# Nanobody substitutions at the interface with a DUF4160 protein

The target is a DUF4160 domain-containing protein from Cyanophyceae.

Target sequence: MPLVLKDQKRNLYVYIYPNDHEPSHVHVFVGRKKSWDQGNIKISLGDNENAPEIIIVDPNIETKLIKEALLLIANNQDLLLEKWRSIHDKKEMDDGGSDG

Starting nanobody, numbered sequentially: QVKLQESGGGLVQPGGSLRLSCASSVPLSIFSPIGWYRQAPGKQRELVAGIYIRGLLVYADSVKGRFTISRDDAKNTVFLQMNSLTTEDTAVYYCNAQIRRDGISTGYWGQGTQVTVSS

Predicted starting complex, target first:
Amino acid sequence: MPLVLKDQKRNLYVYIYPNDHEPSHVHVFVGRKKSWDQGNIKISLGDNENAPEIIIVDPNIETKLIKEALLLIANNQDLLLEKWRSIHDKKEMDDGGSDG
Amino acid sequence: QVKLQESGGGLVQPGGSLRLSCASSVPLSIFSPIGWYRQAPGKQRELVAGIYIRGLLVYADSVKGRFTISRDDAKNTVFLQMNSLTTEDTAVYYCNAQIRRDGISTGYWGQGTQVTVSS
Repeated sequence: MPLVLKDQKRNLYVYIYPNDHEPSHVHVFVGRKKSWDQGNIKISLGDNENAPEIIIVDPNIETKLIKEALLLIANNQDLLLEKWRSIHDKKEMDDGGSDG
Repeated sequence: QVKLQESGGGLVQPGGSLRLSCASSVPLSIFSPIGWYRQAPGKQRELVAGIYIRGLLVYADSVKGRFTISRDDAKNTVFLQMNSLTTEDTAVYYCNAQIRRDGISTGYWGQGTQVTVSS
């Protein structure tokens, strides 16, 4: 469910978590995520007016993979923003207002 | 206060070269990342090349081997050397730079410079 994009050739997996808050961002893992403390790269998605940017890079991630992650996110910005909105707009579900 | 000014665009034949400049009103050391984007009519803006944390250089696949991003901190200027240009490189090119403070990122864009590759 939180996996939204993958690049199998580079072994990169992109996750959007439903409980994360603005600004829109993704977590990029080398290999599928298997543990909560697995090293990853947190990248802000930006928007049509703001470019994606690195927020946090965990230690020991290869420089080549960081570059590939940045390119992957930048090339898929619109798709990833769409998926962010889809996931987080569902969390703002109508509360049903009427119990009557 | 922070201003970015692109220059160096123009009309060039296929196979030609151009060098774009992005002059900053403030030292480049406060920015991460710094990059070049481009937008052709009716298309989305796309990353061309960027300088990221730790000096990482990132290039779009379509420009690898042909374009080189660089910076001259003494001149507060970022460059994009564009070689072996094709008509597919025709676009407005934008400089972007971002400042991160206290977990907040603020992006700045230049006005753009037109690059036209045509016979």

All structures and changes in binding described here are computed predictions, not measurements.

## CDR2 and CDR3 side chains

In silico, Y52D with L57N should lower affinity relative to the starting design, the first parent. Both substitutions make CDR2 more polar, replacing an aromatic ring with a carboxylate and an aliphatic side chain with an amide. Lost hydrophobic surface may be the cost, but neither design is placed reliably enough on the target to assign contacts.

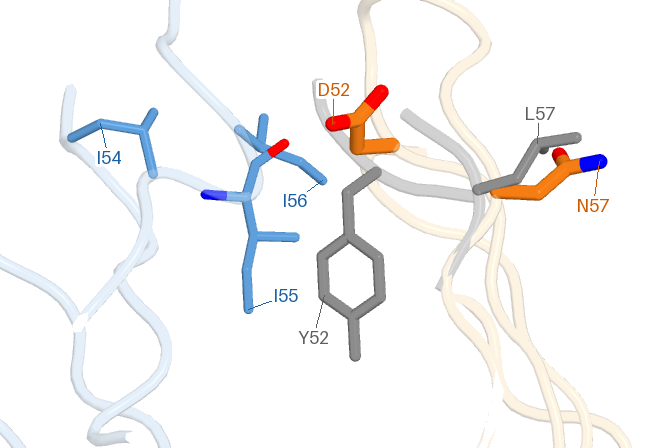
Y52D and L57N near target Ile54, Ile55 and Ile56, with the parent laid onto the variant's pose (old side chains gray, new ones orange, target residues blue). Only one of the repeated predictions is pictured each time, with dashes for its possible hydrogen bonds; the description keeps to bonds found in a majority of the models.

With R100A and G107L, the binder is predicted to grip the target less well. CDR3 gives up a long cationic side chain and gains bulk at a flexible glycine. Both complexes are uncertain, so the loss cannot be traced to a contact.

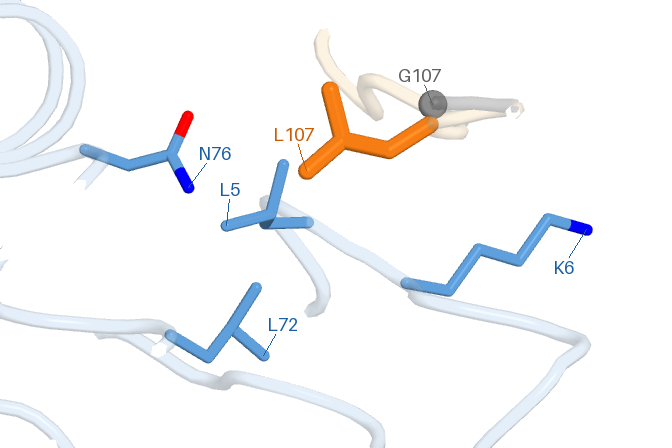
G107L near target Leu5, Lys6, Leu72 and Asn76, with the parent laid onto the variant's pose.

Modelled binding with L57Y and R100M holds. The variant adds an aromatic ring to CDR2 and exchanges the CDR3 arginine for a long, neutral side chain. Its binding mode is as unresolved as that of the parent, which is retained.

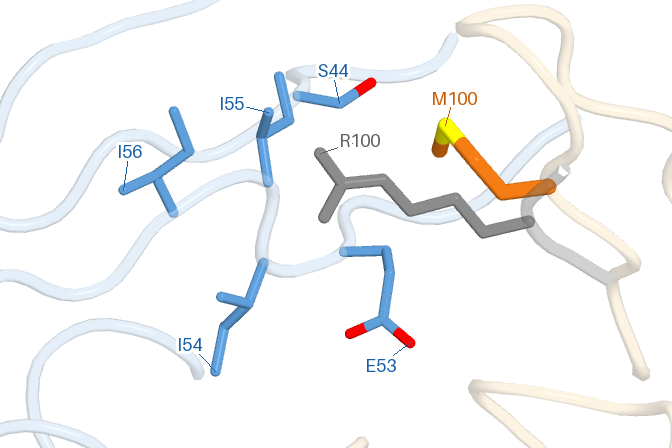
R100M with target Ser44 and Glu53 through Ile56.

Predicted affinity for the variant carrying R54K and R100I is compromised. Lysine preserves the positive charge in CDR2, whereas isoleucine replaces a charge in CDR3 with a branched hydrocarbon. No dependable geometry is available to explain the decline.

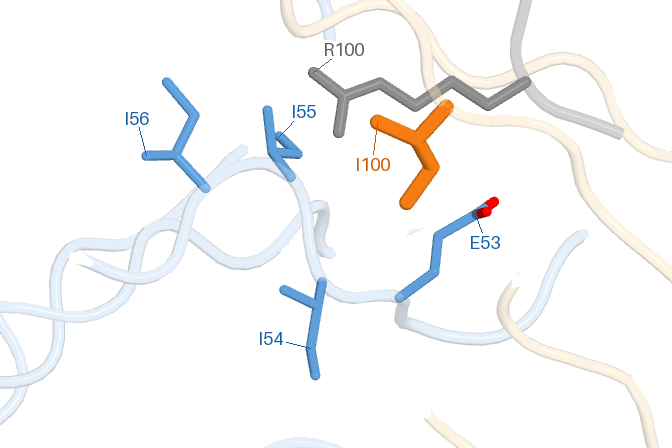
R100I with target Glu53, Ile54, Ile55 and Ile56.

In terms of binding, R54V with V58I is expected to make the nanobody inferior to the parent. CDR2 loses a charge at position 54 and gains a methylene group at 58. The placement remains uncertain, and either substitution could be responsible.

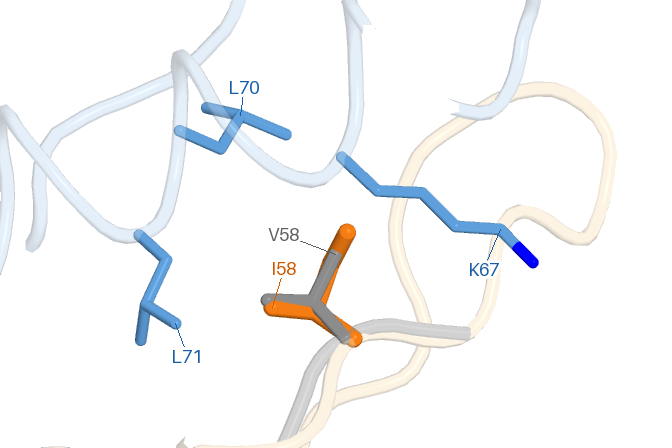
V58I with target Lys67, Leu70 and Leu71.

## CDR1 and CDR2 side chains

In silico, I30R with R54Q should raise affinity, and this variant becomes the parent. The complex now has a defined arrangement, yet neither Arg30 in CDR1 nor Gln54 in CDR2 touches the target consistently. The contacts therefore do not explain the gain, which may arise indirectly from loop shape or redistributed charge.

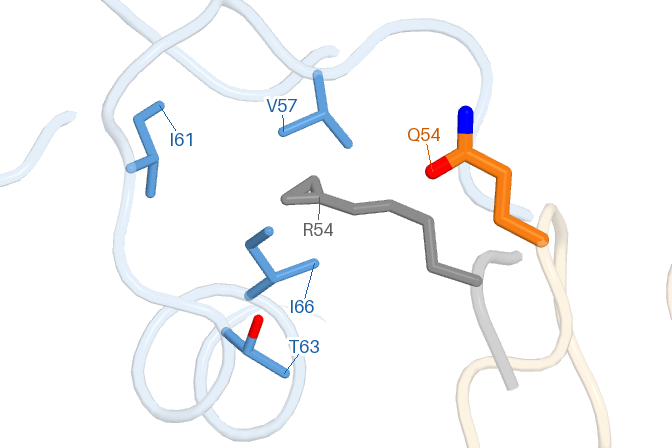
R54Q with target Val57, Ile61, Thr63 and Ile66.

With L57Y alone, the binder is predicted to grip the target far worse than its new parent. Binder Leu57 hydrogen-bonds through its backbone to target Lys67, while the variant has no reliable placement. Tyrosine could make the same backbone bond, so the cause is unclear. The substitution was tolerated alongside R100M in the starting design, which suggests that its effect depends on context.

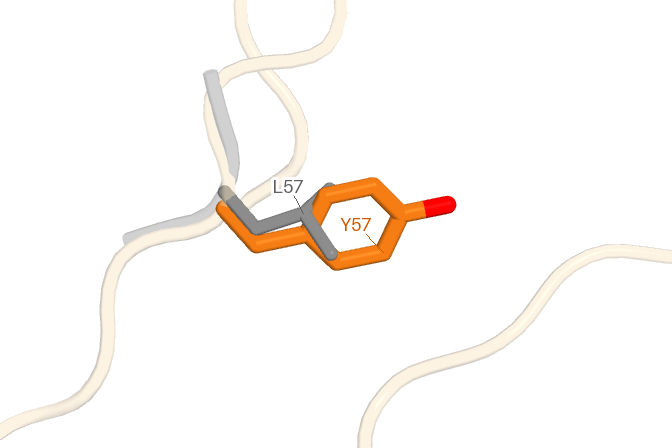
L57Y, with no target residue near enough to be drawn.

## CDR3 and CDR2 at the target strand

Computed binding with R100H and S105V worsens sharply. In the parent's CDR3, Arg100 forms a salt bridge with target Glu53 and lies against target Ile55, while Ser105 hydrogen-bonds to the same glutamate. Histidine is shorter and mostly neutral, and valine has no hydroxyl. The variant's orientation becomes uncertain, plausibly because the carboxylate loses these partners.

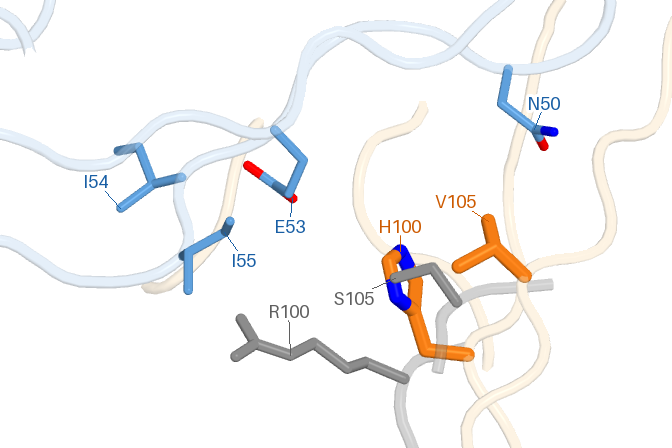
R100H and S105V with target Asn50, Glu53, Ile54 and Ile55.

For I53W with L57P, predicted affinity is severely compromised. The parent's Ile53 grazes target Ile54, and its Leu57 backbone bonds to target Lys67; the variant's contacts cannot be assigned. Tryptophan adds considerable bulk, and proline restricts the backbone and removes its amide hydrogen, so either might distort CDR2.

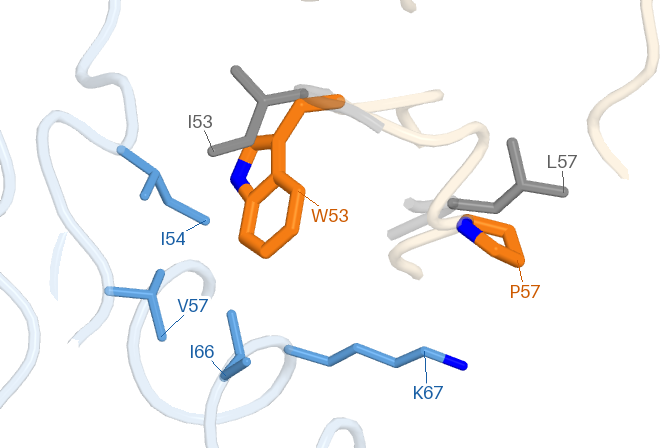
I53W and L57P with target Ile54, Val57, Ile66 and Lys67.

The pair I53L and L57I is expected to make the binder far inferior to the parent. These isomeric exchanges affect the same light contact with target Ile54 and backbone bond to target Lys67, and again no clear binding mode remains. Size and hydrophobicity are conserved, suggesting that side-chain branching matters at one or both positions.

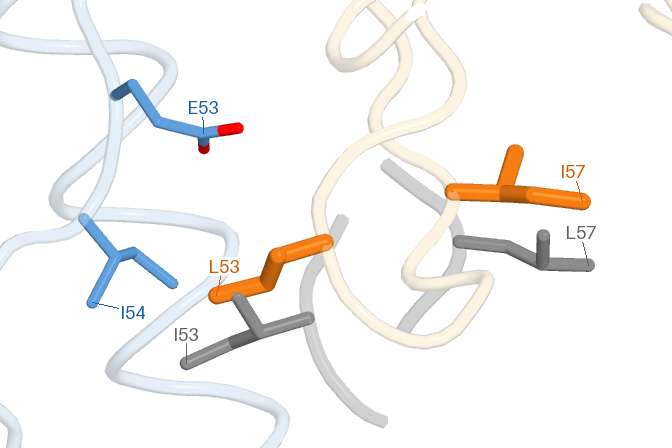
I53L and L57I with target Glu53 and Ile54.

In silico, Y52S with Q98F should greatly lower affinity. In the parent, CDR2 Tyr52 rests against target Ile54 and Leu70, spanning a strand and a helix. CDR3 Gln98 hydrogen-bonds to target Glu53 and to the backbone of target Ala51. Serine cannot cover the same hydrophobic surface and phenylalanine cannot make those bonds, so either loss could explain the poorly defined complex.

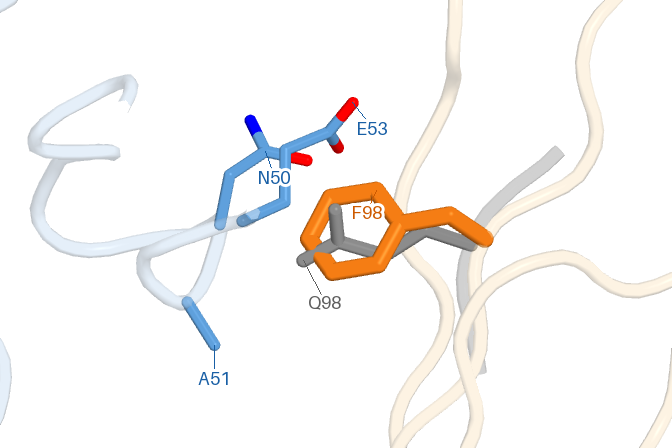
Q98F near target Asn50, Ala51 and Glu53, with the variant laid onto the parent's pose.

Predicted binding with R100S worsens. This single substitution isolates the binder arginine that pairs with target Glu53 and leans on target Ile55. Serine has neither its charge nor its reach, and the variant is no longer placed reliably. Arginine probably suits this strand because it can meet an acidic and a hydrophobic side chain at once.

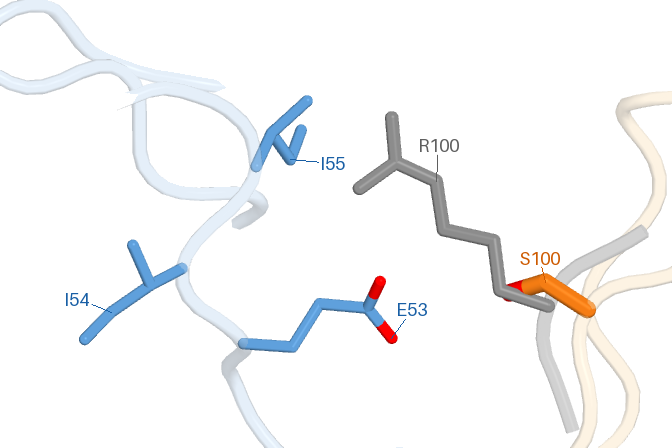
R100S near target Glu53, Ile54 and Ile55, with the variant laid onto the parent's pose.

With I53L and S105T, the modelled binder grips the target much less well. The parent's Ile53 brushes target Ile54 and its Ser105 bonds to target Glu53, but the variant's contacts are unresolved. Threonine keeps a hydroxyl, although its methyl group could hinder the bond. I53L is common to two large losses, which casts suspicion on it without isolating its effect.

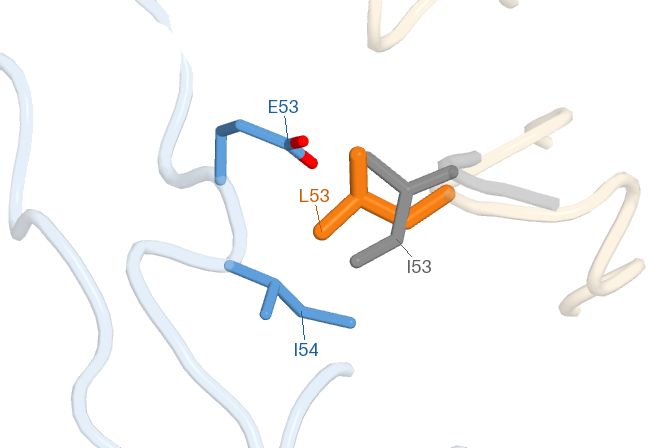
I53L with target Glu53 and Ile54.

## CDR1 at the target strand

Computed binding with P33S improves greatly, and the substitution is carried forward. Binder Pro33 only rests against target Glu53, whereas Ser33 hydrogen-bonds to it. The neighbouring binder Ser32 also gains a bond to that glutamate. A small hydroxyl side chain suits a carboxylate, and removing the proline ring may free CDR1 to bring both serines into position.

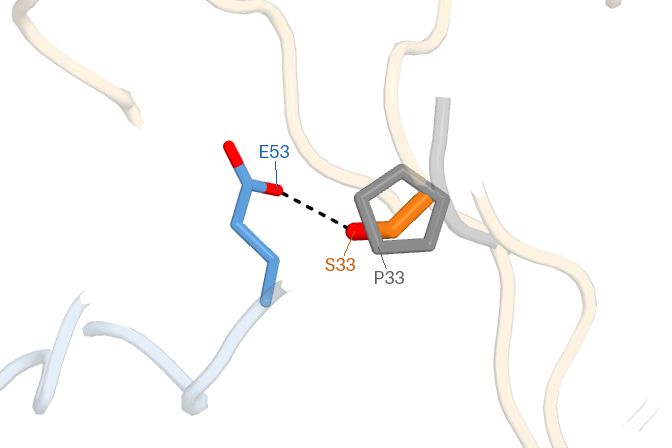
P33S with target Glu53.

## The target helix and the loop before the strand

For L57E, predicted affinity is essentially unaltered, and the parent is kept. In this parent, Leu57 makes only marginal contact with target Lys67, while Glu57 in the variant hydrogen-bonds to it through the binder backbone. No salt bridge appears despite the opposite charges, which may be why the acid brings no advantage.

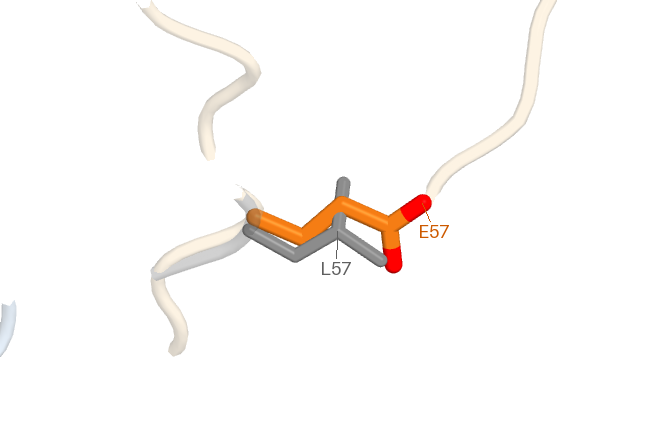
L57E, with no target residue close enough to appear.

Together, Y59L and N96K are expected to leave the binder far inferior to the parent. Tyr59 in CDR2 lightly touches target Leu71 on the helix, and Asn96 in CDR3 just reaches target Ala51 in the loop. The variant has no settled orientation, and such slight contacts do not explain so large a loss. A long, charged lysine may be hard to accommodate, but its role is not isolated.

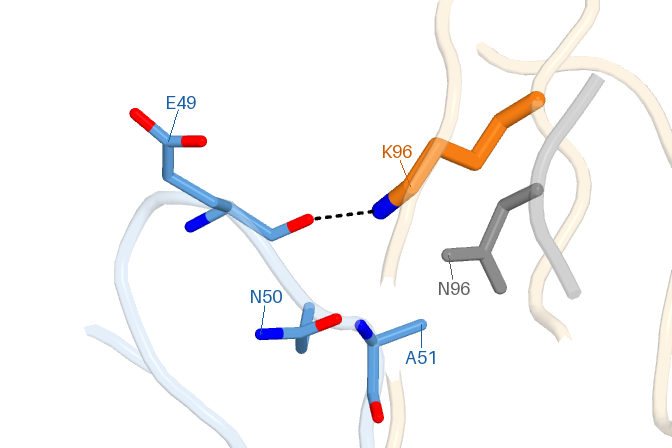
N96K with target Glu49, Asn50 and Ala51.

In silico, I34M with L56I should raise affinity, and both substitutions pass into the parent. CDR1 position 34 makes no persistent target contact before or after. In CDR2, Ile56 keeps the contacts that Leu56 makes with target Ile66 and Lys67 and adds one with target Ile54. A better hydrophobic fit between helix and strand is a plausible reason, although binder Met34 may contribute indirectly.

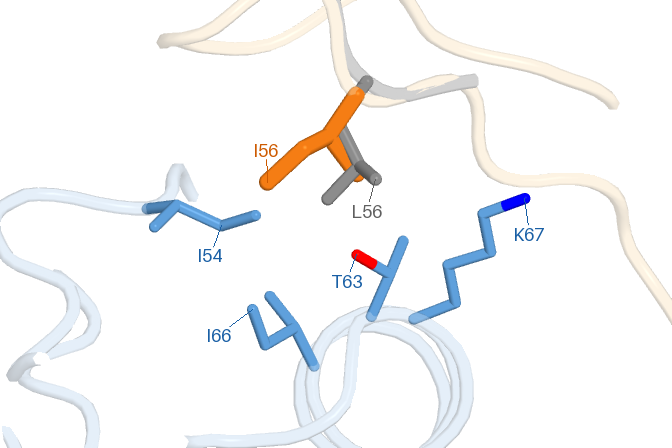
L56I with target Ile54, Thr63, Ile66 and Lys67.

## CDR1 and CDR3 around target Glu53

With S33K and S105R, the binder is predicted to grip the target far worse. Both parent serines hydrogen-bond to target Glu53, and the Ser105 backbone also bonds to target Asn50. The new side chains complement the glutamate in charge, yet the complex loses its defined arrangement. They are probably too long for the space, or concentrate too much positive charge near binder Arg100.

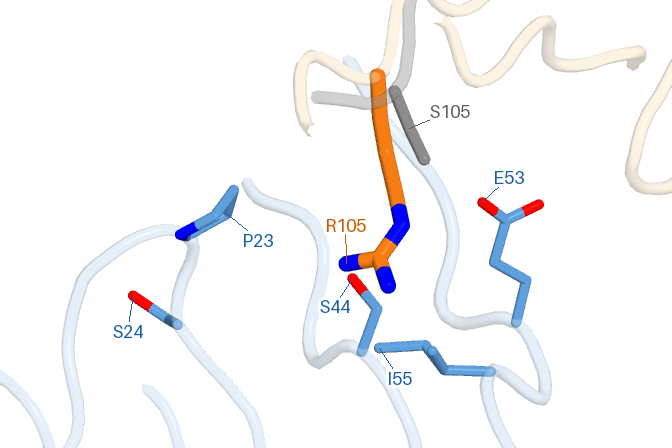
S105R near target Pro23, Ser24, Ser44, Glu53 and Ile55, with the variant laid onto the parent's pose.

Modelled binding with S33Y and G103Y worsens markedly. In the parent, Ser33 bonds to target Glu53 and Gly103 in CDR3 skims target Pro23; the variant cannot be positioned with confidence. Tyrosine holds its hydroxyl much farther from the backbone than serine does, and a ring at either site could crowd the interface.

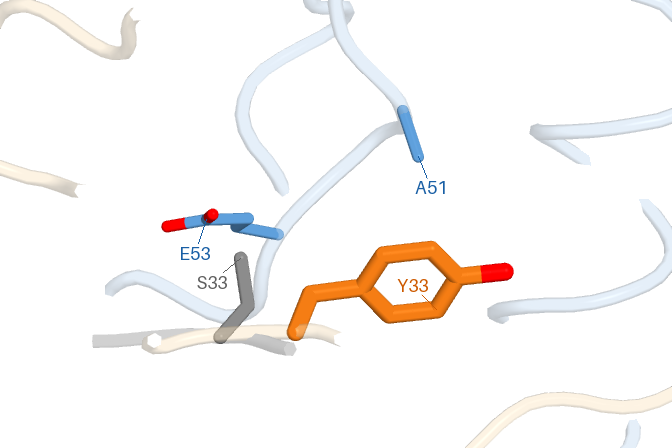
S33Y with target Ala51 and Glu53.

## The complete interface

The best design overall carries I30R, P33S, I34M, R54Q and L56I. It is predicted to bind far better than the starting nanobody, and its interface is modelled with confidence.

Final sequence: QVKLQESGGGLVQPGGSLRLSCASSVPLSRFSSMGWYRQAPGKQRELVAGIYIQGILVYADSVKGRFTISRDDAKNTVFLQMNSLTTEDTAVYYCNAQIRRDGISTGYWGQGTQVTVSS

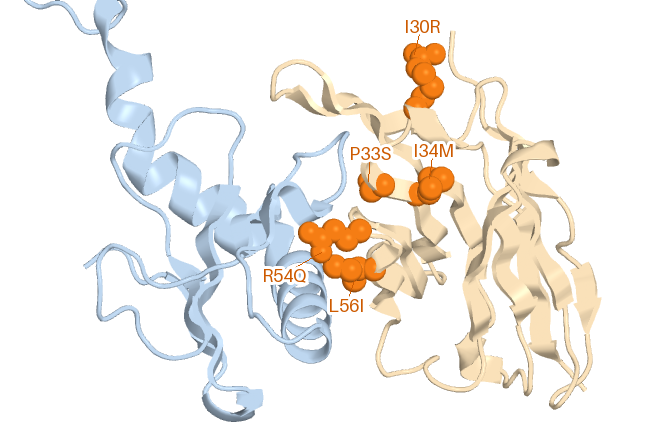
The final complex, with the target pale blue, the binder pale orange and the side chains that differ from the start as orange spheres.

The predictions favor a binder that surrounds target Glu53 with polar partners: small hydroxyl side chains at 32, 33 and 105, a glutamine amide at 98, and an arginine at 100 that also contacts target Ile55. Single substitutions support Ser33 and Arg100 most directly. Along the adjoining target loop, the backbones of binder Ser105 and Gly107 bond to Asn50, while binder Gln98 and Trp109 bond to the backbones of Ala51 and Glu49, respectively.

Beside this polar cluster, the models favor closely fitted nonpolar surface in CDR2. Binder Tyr52, Ile53, Ile56 and Val58 together cover target Ile54 and the helix face formed by Ile66, Lys67, Leu70 and Leu71. The framework extends the interface, with Tyr37 against target Ala51, Leu47 against target Ala74, and Asp61 in a salt bridge with target Arg10.

The predictions argue against shortening binder Arg100. On the evidence of paired substitutions, they also disfavor long or bulky residues at binder positions 33 and 105 (even positively charged ones), loss of the ring at 52 or the amide at 98, and reshaping of Ile53. Binder position 57 tolerates glutamate, but no replacement tried improves on leucine. Overall, the favored binder pairs compact hydrogen-bond donors around the target's glutamate with aromatic and branched aliphatic side chains across its strand and helix.